Interviewer: How does a small helical binder grip a surface made mostly of loops, where a few greasy side chains lie among acidic ones? That is the problem at this site on a thioesterase from Pseudomonadota.

The target is MAAEVFIQRFLVAPGDIDELGHVNNIVYLRYAQEMAIAHWRSRALPEMVDAYVWVVTRHEVDYRAQLELGDEVEVRTWVDEAPRGPSWIRFVEVYKAGADKPSAQIKSNWVLLDAQTRRMKRVPPEMAARFMIDQNAG

The starting binder is SVEEEIVSKLREKGASEKFLKYVRKKLNKILKYYKRHSKSPEEAEEKLREEYEWLYNLFYRIYKALEAREAAQ

Predicted starting complex, target first:
Amino acid sequence: MAAEVFIQRFLVAPGDIDELGHVNNIVYLRYAQEMAIAHWRSRALPEMVDAYVWVVTRHEVDYRAQLELGDEVEVRTWVDEAPRGPSWIRFVEVYKAGADKPSAQIKSNWVLLDAQTRRMKRVPPEMAARFMIDQNAG
Amino acid sequence: SVEEEIVSKLREKGASEKFLKYVRKKLNKILKYYKRHSKSPEEAEEKLREEYEWLYNLFYRIYKALEAREAAQ
């Protein structure tokens, strides 16, 4: 079993650019959070989306290169091999389209909560499995 | 065109031809993206026009920031 890599592509928005002509550093965190939410909604069952919420407790960001107005980006995200109790590590890489190396690398810790009580919940194995690809049955 | 309108306004504000070349390059990259994601060139230009105020104000702020750095040298 390997983690599914979820990918989105888009143009850098003018609103994300600072007066130096580069993507503002905090925008990369917004990309990471939007990717996490999109990936969750793409794989979670409707009842899981209703029953649970994810909150981030930590972001670690390595800024490798700048992104500029007019750049197309490819953002890739996947989860760590296994959750640990209610916690699950997520990786996000932001690429300028066509680049061999990411412009930014983000590692985030997410915690699963019951949507109504807001208490921490262990990540169910059946939920975790939905974010993996079965390369074969064996 | 949105490109010519933005370039004209920035030139009137004193932006150098070097800066205007940068502006044209960026607008052309954006328009190229819209052309790939639109059913016609007219639709792509309209998408760019919807962002006119954001783009002009952004380029103006970049221009003024560059101007301020040069004045402080």
């Amino acid at each position: 079993m390997a983690a599914e890599v979820f990918i989105q592509r888009f143009l850098v928005a003018p609103g994300d650019i600072d007066e130096l002509g580069h993507v503002n550093n905090i925008v990369y965190l917004r990309y990471a959070q939007e990717m996490a939410i999109a990936h969750w909604r793409s794989r979670a069952l409707p009842e899981m989306v209703d029953a649970y919420v994810w909150v981030v407790t930590r972001h670690e960001v390595d800024y490798r290169a700048q992104l500029e107005l007019g750049d197309e980006v490819e953002v890739r995200t996947w989860v760590d091999e296994a959750p640990r109790g209610p916690s699950w590590i997520r990786f996000v890489e932001v690429y300028k389209a066509g680049a061999d190396k990411p412009s930014a690398q983000i590692k985030s810790n997410w915690v699963l909560l019951d949507a109504q009580t807001r208490r921490m919940k262990r990540v169910p194995p059946e939920m975790a499995a939905r974010f993996m690809i079965d390369q074969n049955a064996g | 065109s949105v490109e010519e309108e933005i370039v004209s306004k920035l030139r009137e504000k004193g932006a150098s031809e070097k800066f205007l070349k940068y502006v044209r390059k960026k607008l052309n990259k954006i328009l190229k993206y819209y052309k790939r994601h639109s059913k016609s060139p007219e639709e792509a230009e309209e998408k760019l026009r919807e962002e006119y105020e954001w783009l002009y104000n952004l380029f103006y702020r970049i221009y003024k920031a560059l101007e301020a750095r040069e004045a402080a040298q």

Designer: Every structure and binding outcome here is a computed prediction, not an assay result. The binder's second helix lies along the target's Leu11 and its Glu68 to Glu72 stretch. The third faces the target's Pro14 to Gly21 and shares its Leu69 with the second.

Interviewer: In the binder's third helix, Phe59 rests on the target's Leu69. Is F59Y worth pursuing?

Designer: No, predicted binding is far worse, with no reliable bound structure. The added hydroxyl may be costly to bury beside leucine.

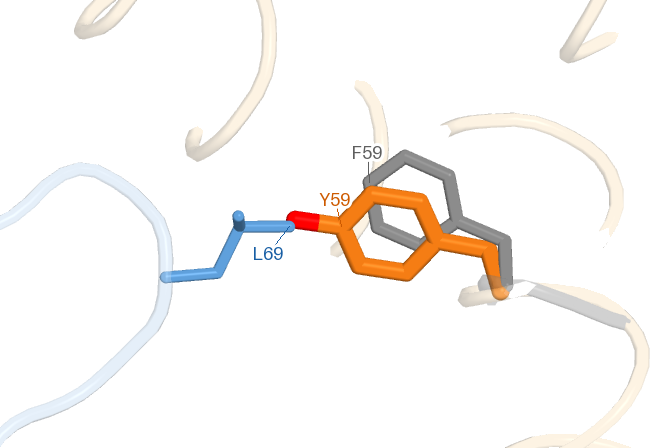
F59Y overlaid on the earlier pose by the target's Leu69, with the old side chain gray, the new one orange and the target blue. In every panel, a dashed line is a polar contact in that particular model; some don't hold up in repeat predictions, and the text doesn't count them.

Interviewer: Binder Arg36, in the second helix, forms a salt bridge with target Glu72, and binder Ala65, in the third, touches target Glu19. Could R36V+A65V boost affinity?

Designer: No, it likely reduces it, and the pose is uncertain. Valine cannot make that bridge, though either change could be responsible.

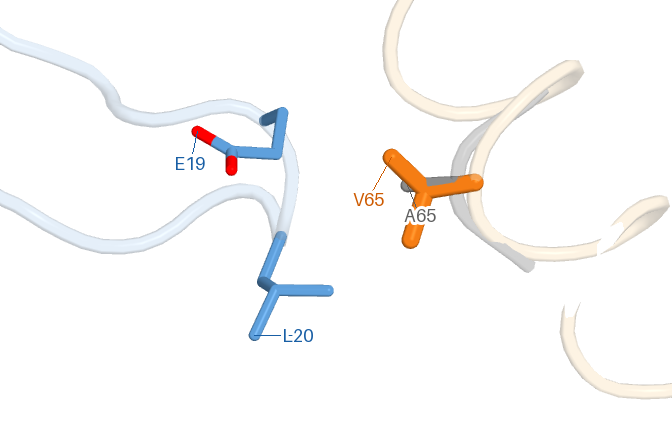
A65V beside the target's Glu19 and Leu20.

Interviewer: R36E+R69Q alters that same bridging arginine, plus binder Arg69, which grazes target Leu20. How would you classify it?

Designer: Predicted binding is greatly decreased, and no pose is convincing. Glutamate may repel the target's Glu72, but R69Q is not tested separately.

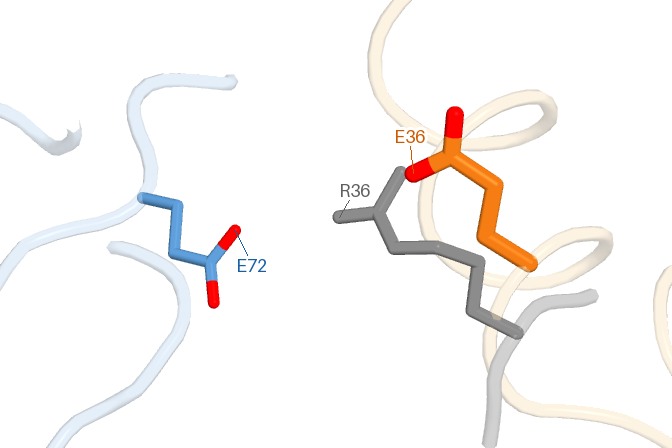
R36E beside the target's Glu72.

Interviewer: The binder's Ile30, in the second helix, contacts target Leu11 and Leu69, while its Glu70 has no steady partner. Is I30V+E70A worthwhile?

Designer: No, it is predicted to bind worse, without settling into a clear position. Losing a methyl group may loosen the packing, but the changes are confounded.

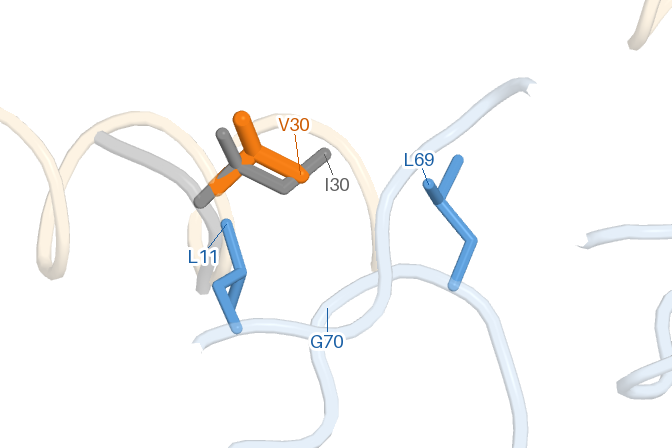
I30V near the target's Leu11, Leu69 and Gly70.

Interviewer: Binder Tyr33, also in the second helix, lies against target Leu11 and Glu72. Could Y33F+A65R, which also replaces the alanine at target Glu19, help?

Designer: No, it likely weakens binding severely, leaving no trustworthy pose. The missing hydroxyl or the bulky arginine could be the cause.

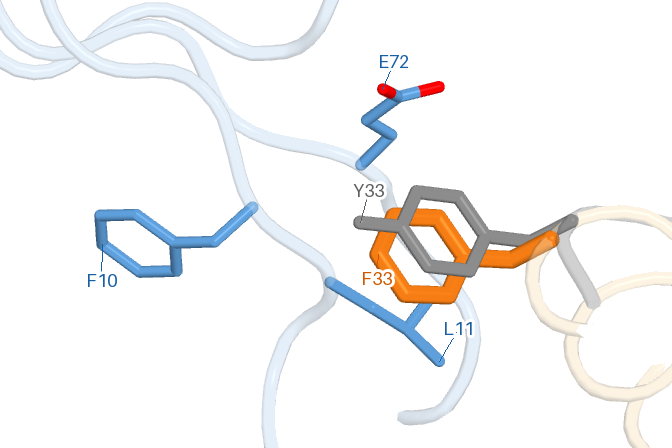
Y33F near the target's Phe10, Leu11 and Glu72.

Interviewer: On that helix, binder Lys26 bridges to target Glu68, packs against target Leu69 and hydrogen-bonds to its backbone. Where does K26H fall?

Designer: Predicted binding drops steeply, with no dependable complex. Histidine is shorter and mostly neutral, so it probably cannot do all those jobs.

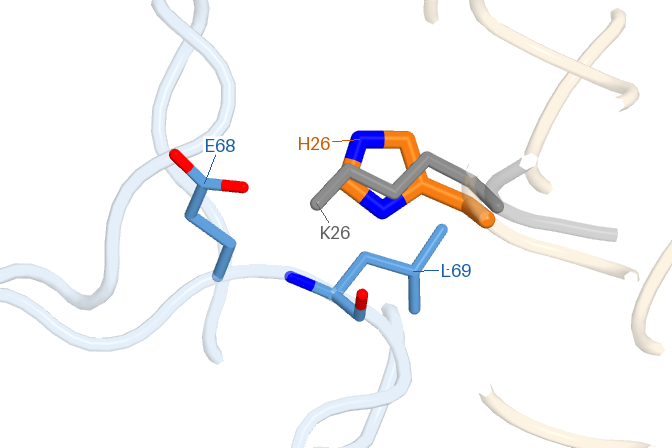
K26H beside the target's Glu68 and Leu69.

Interviewer: One turn along, binder Lys29 covers target Gly70 and pairs with target Asp71, but sits near the target's like-charged Lys96. Is K29L worth pursuing?

Designer: No, it is expected to bind far worse, and its placement is unresolved. The salt bridge seems to outweigh any repulsion.

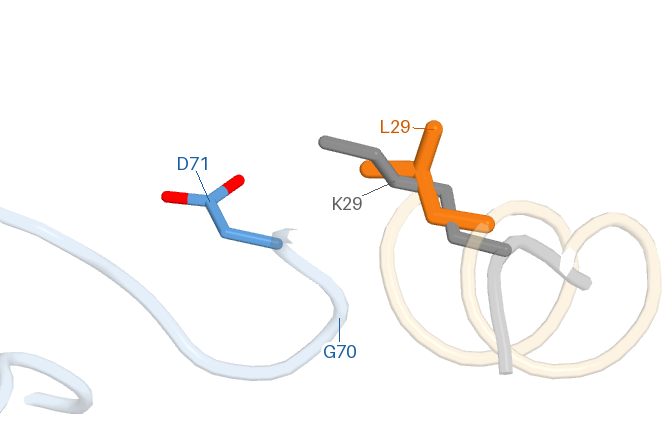
K29L beside the target's Gly70 and Asp71.

Interviewer: In the third helix, binder Leu58 contacts target Pro14, Ile17 and Leu69. Could I30V+R36M+L58A, also changing the leucine-facing isoleucine and the bridging arginine, raise affinity?

Designer: No, it likely lowers it, and no pose stands out. A charge and some packing surface go together, so I cannot assign the loss.

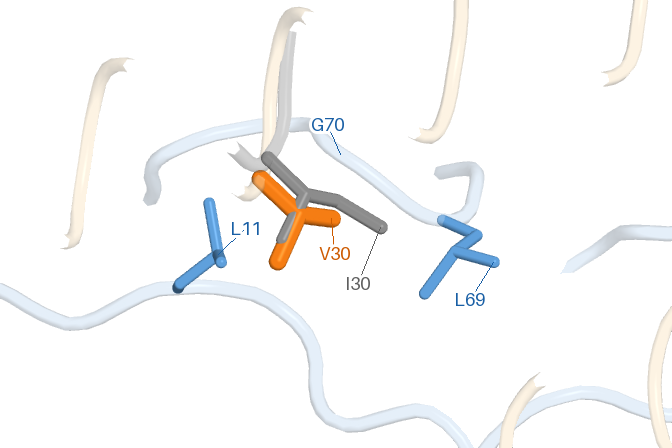
I30V among the target's Leu11, Leu69 and Gly70.

Interviewer: How do you classify L58F, in that same nonpolar spot?

Designer: Predicted binding is decreased, with an uncertain pose. The ring may be too bulky there.

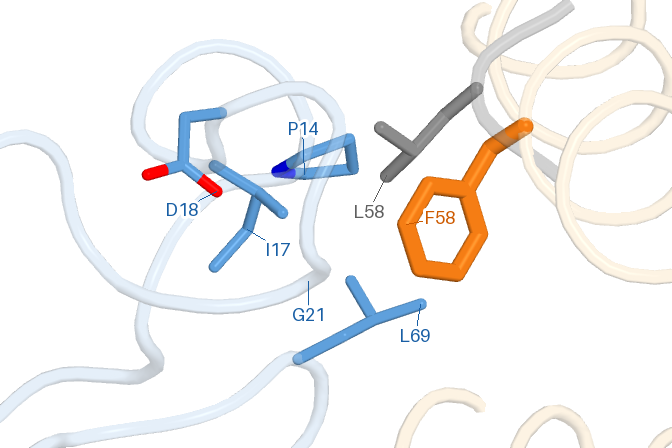
L58F near the target's Pro14, Ile17, Asp18, Gly21 and Leu69.

Interviewer: Like Leu58, the binder's Glu51 and Leu55 touch target Pro14. Is E51R+L55R+L58I worthwhile?

Designer: No, modelled binding is far worse, with no credible pose. Arginine may suit the nonpolar patch poorly, though any of these changes could contribute.

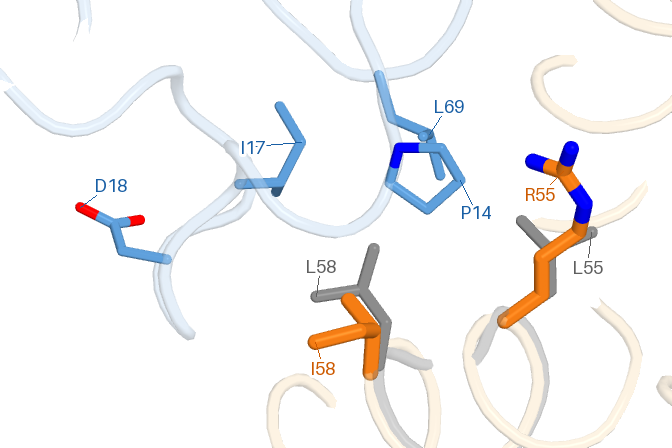
L58I and L55R overlaid on the earlier pose, near the target's Pro14, Ile17, Asp18 and Leu69.

Interviewer: Could Y33M, replacing the ring against target Leu11 and Glu72, boost binding?

Designer: No, it likely cuts it sharply, and the pose is unreliable. Flexible methionine probably cannot replace tyrosine's broad, polar-tipped surface. The starting binder remains the best design so far.

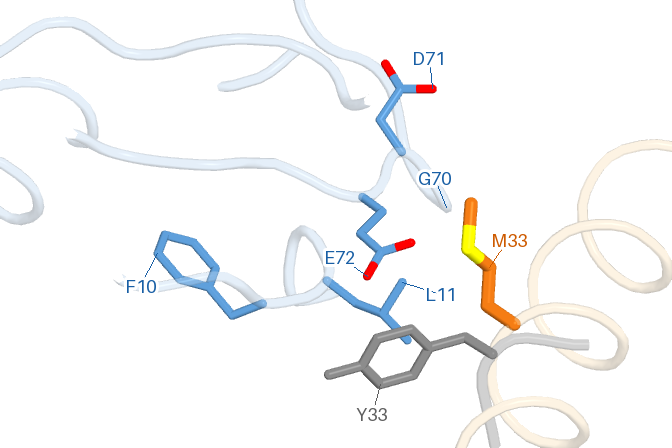
Y33M near the target's Phe10, Leu11, Gly70, Asp71 and Glu72.

Interviewer: Classify F59L, at the binder phenylalanine resting on target Leu69.

Designer: Predicted binding is increased, making this the best design so far. Leucine keeps that contact. Binder Ile30 now also reaches target Gly70, while binder Lys26 loses its backbone hydrogen bond. A compact hydrocarbon perhaps fits better than either aromatic ring.

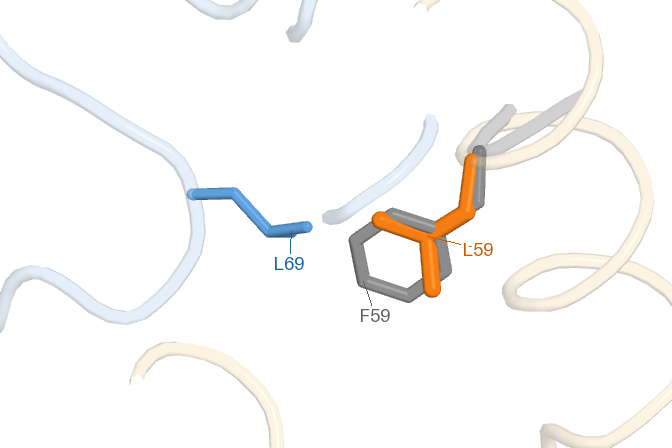
F59L beside the target's Leu69.

Interviewer: On that background, L58A+R61K changes the leucine at target Pro14, Ile17 and Leu69, and an arginine that only brushes target Glu19. Is it worth pursuing?

Designer: Yes, it is predicted to bind better, and both changes carry forward. Binder Ala58 touches only target Pro14. Binder Lys61 hydrogen-bonds to the backbone of target Ile17 and lies against target Asp18 and Glu19. The binder's Lys26 regains its backbone bond, and its Trp54 adds target Pro14 to its contact with Gly15. Alanine may let the helix settle against the loop, but the credit cannot be divided.

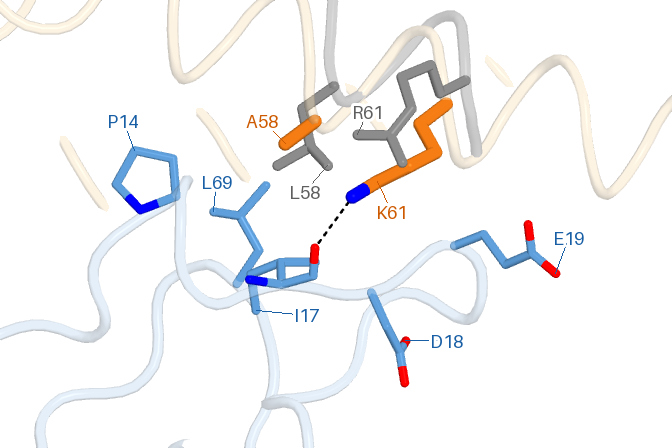
L58A and R61K near the target's Pro14, Ile17, Asp18, Glu19 and Leu69.

Interviewer: Binder Lys26 holds target Glu68 and Leu69, binder Ile30 touches target Leu11, Leu69 and Gly70, and binder Glu46 has no lasting contact. Could K26Q+I30V+E46Q improve affinity?

Designer: No, it likely reduces it. Binder Gln26 still touches target Leu69, but loses the backbone bond and trades the salt bridge for a hydrogen bond to target Glu68. Binder Val30 keeps only target Leu69, which binder Leu55 now reaches too. The lost charge is a plausible cause, consistent with K26H.

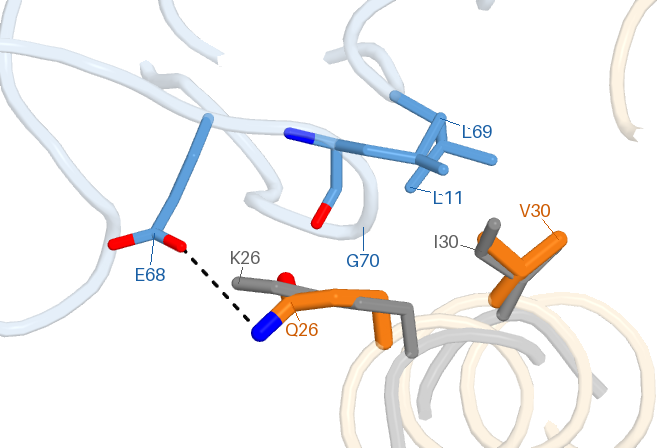
I30V and K26Q near the target's Leu11, Glu68, Leu69 and Gly70.

Interviewer: Binder Glu51 now just skims target Pro14, while binder Glu4, in the first helix, and Glu70 have no steady partners. Classify E4N+E51L+E70A.

Designer: Predicted binding is essentially unchanged, so it is not kept. None of the new residues holds a contact, which suggests these positions are peripheral.

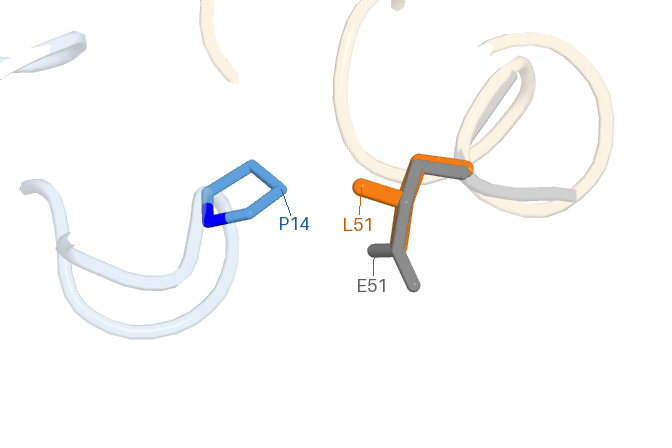
E51L near the target's Pro14.

Interviewer: K47R+E51L+A58L changes a binder lysine with no regular contact, that same glutamate, and the alanine on target Pro14. Is it worthwhile?

Designer: No, it is expected to bind worse. Binder Leu58 recovers target Ile17 and Leu69. However, the binder's Lys26 loses its backbone bond, its Leu59 leaves target Leu69, and its Lys61 leaves target Glu19. Bulk at 58 may push these away, though the other changes could contribute.

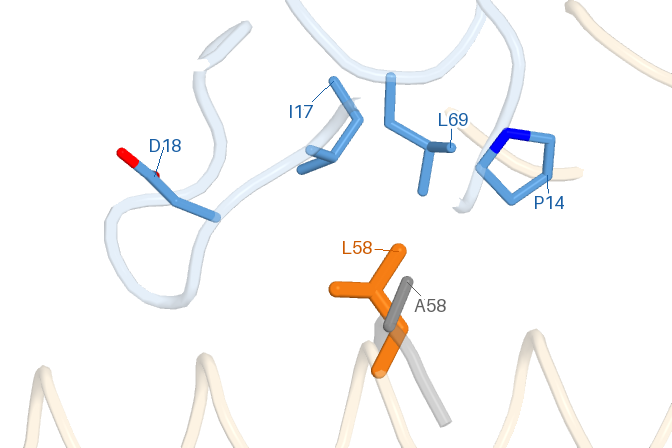
A58L near the target's Pro14, Ile17, Asp18 and Leu69.

Interviewer: Could E51Q+L55Q+A58I, all at binder positions bordering target Pro14, boost binding?

Designer: No, it likely reduces it greatly, with no reliable pose. Polarity at 55 or branching at 58 may be responsible. Both also appear in E51R+L55R+L58I, so they remain entangled.

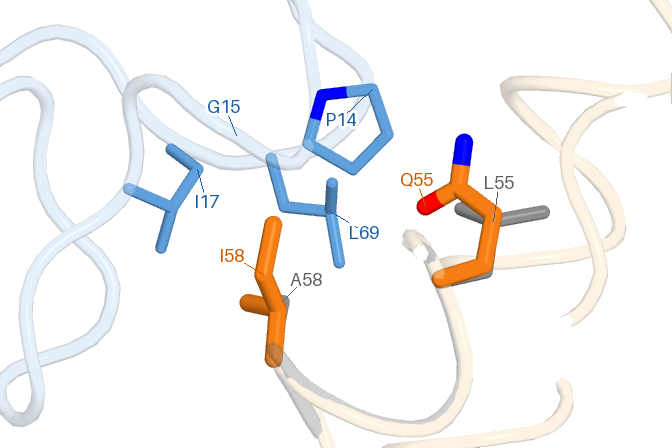
L55Q and A58I overlaid on the earlier pose, near the target's Pro14, Gly15, Ile17 and Leu69.

Interviewer: Classify I30V+E51Q+W54E. It changes the isoleucine on target Leu11, Leu69 and Gly70, the glutamate skimming target Pro14, and the tryptophan on target Pro14 and Gly15.

Designer: Predicted binding is increased, and this becomes the best design so far. Binder Val30 keeps only target Leu11. The binder's Glu54 touches target Pro14, which its Gln51 only grazes. Binder Leu55 gains target Leu69, and binder Lys26 loses its backbone bond. These contacts do not readily explain the gain, and I30V also appears in mutants predicted to be weaker.

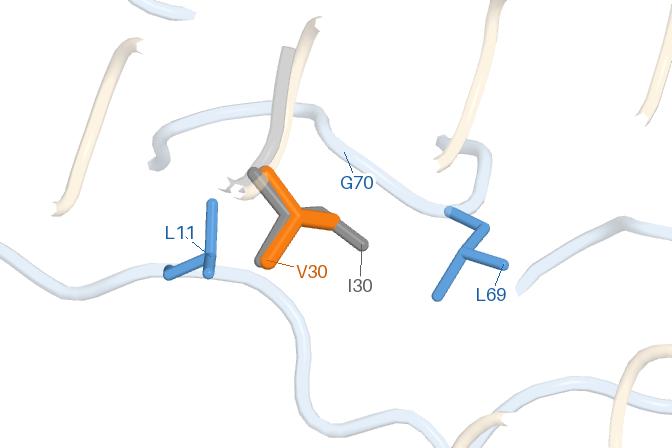
I30V by the target's Leu11, Leu69 and Gly70.

Interviewer: Binder Lys29 still covers target Gly70 and bridges to target Asp71, near target Lys96. Is K29V worth pursuing?

Designer: No, predicted binding is far worse. Valine keeps the glycine contact but loses the salt bridge. Binder Lys26 regains its backbone bond, while binder Tyr34 loses a contact with target Leu11. As with K29L, the charge appears to be what matters.

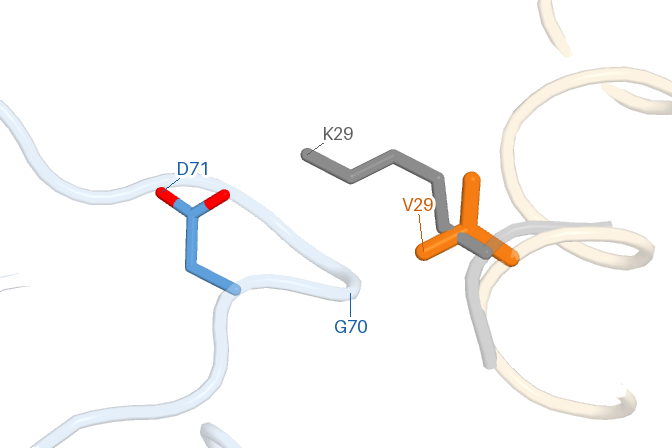
K29V beside the target's Gly70 and Asp71.

Interviewer: Which design is best overall?

Designer: The one carrying I30V+E51Q+W54E+L58A+F59L+R61K. It is predicted to bind far better than the start, with a confidently modelled interface.

Its sequence is SVEEEIVSKLREKGASEKFLKYVRKKLNKVLKYYKRHSKSPEEAEEKLREQYEELYNALYKIYKALEAREAAQ

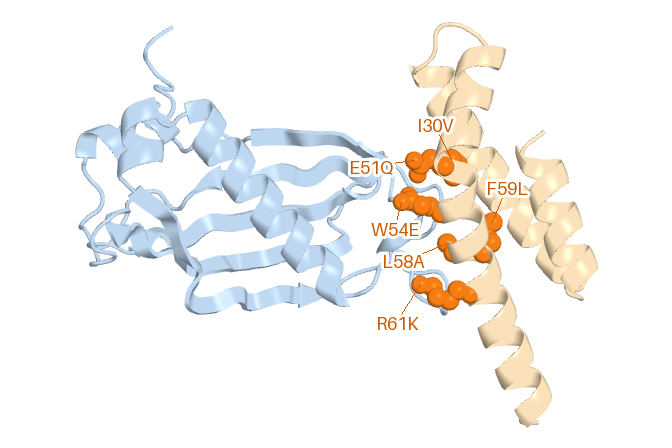
The final complex, with the target pale blue, the binder pale orange and side chains that differ from the start as orange spheres.

Interviewer: What does this target want from a binder?

Designer: The predictions favor positive charges along the second helix: Lys26, Lys29 and Arg36, facing the target's Glu68, Asp71 and Glu72 respectively. The evidence for Arg36 comes only from combined changes. They also favor Tyr33, which joins the binder's Val30 and Tyr34 on target Leu11.

On the third helix, they favor leucines at 55 and 59 against target Leu69, and a small residue at 58 over target Pro14, paired with Lys61 reaching the backbone of target Ile17. The binder's Ile62 and Ala65 lie against target Glu19. The predictions argue against removing the second helix's salt bridges, losing the ring at 33, placing aromatic rings at 58 or 59 and, less certainly, making 55 polar.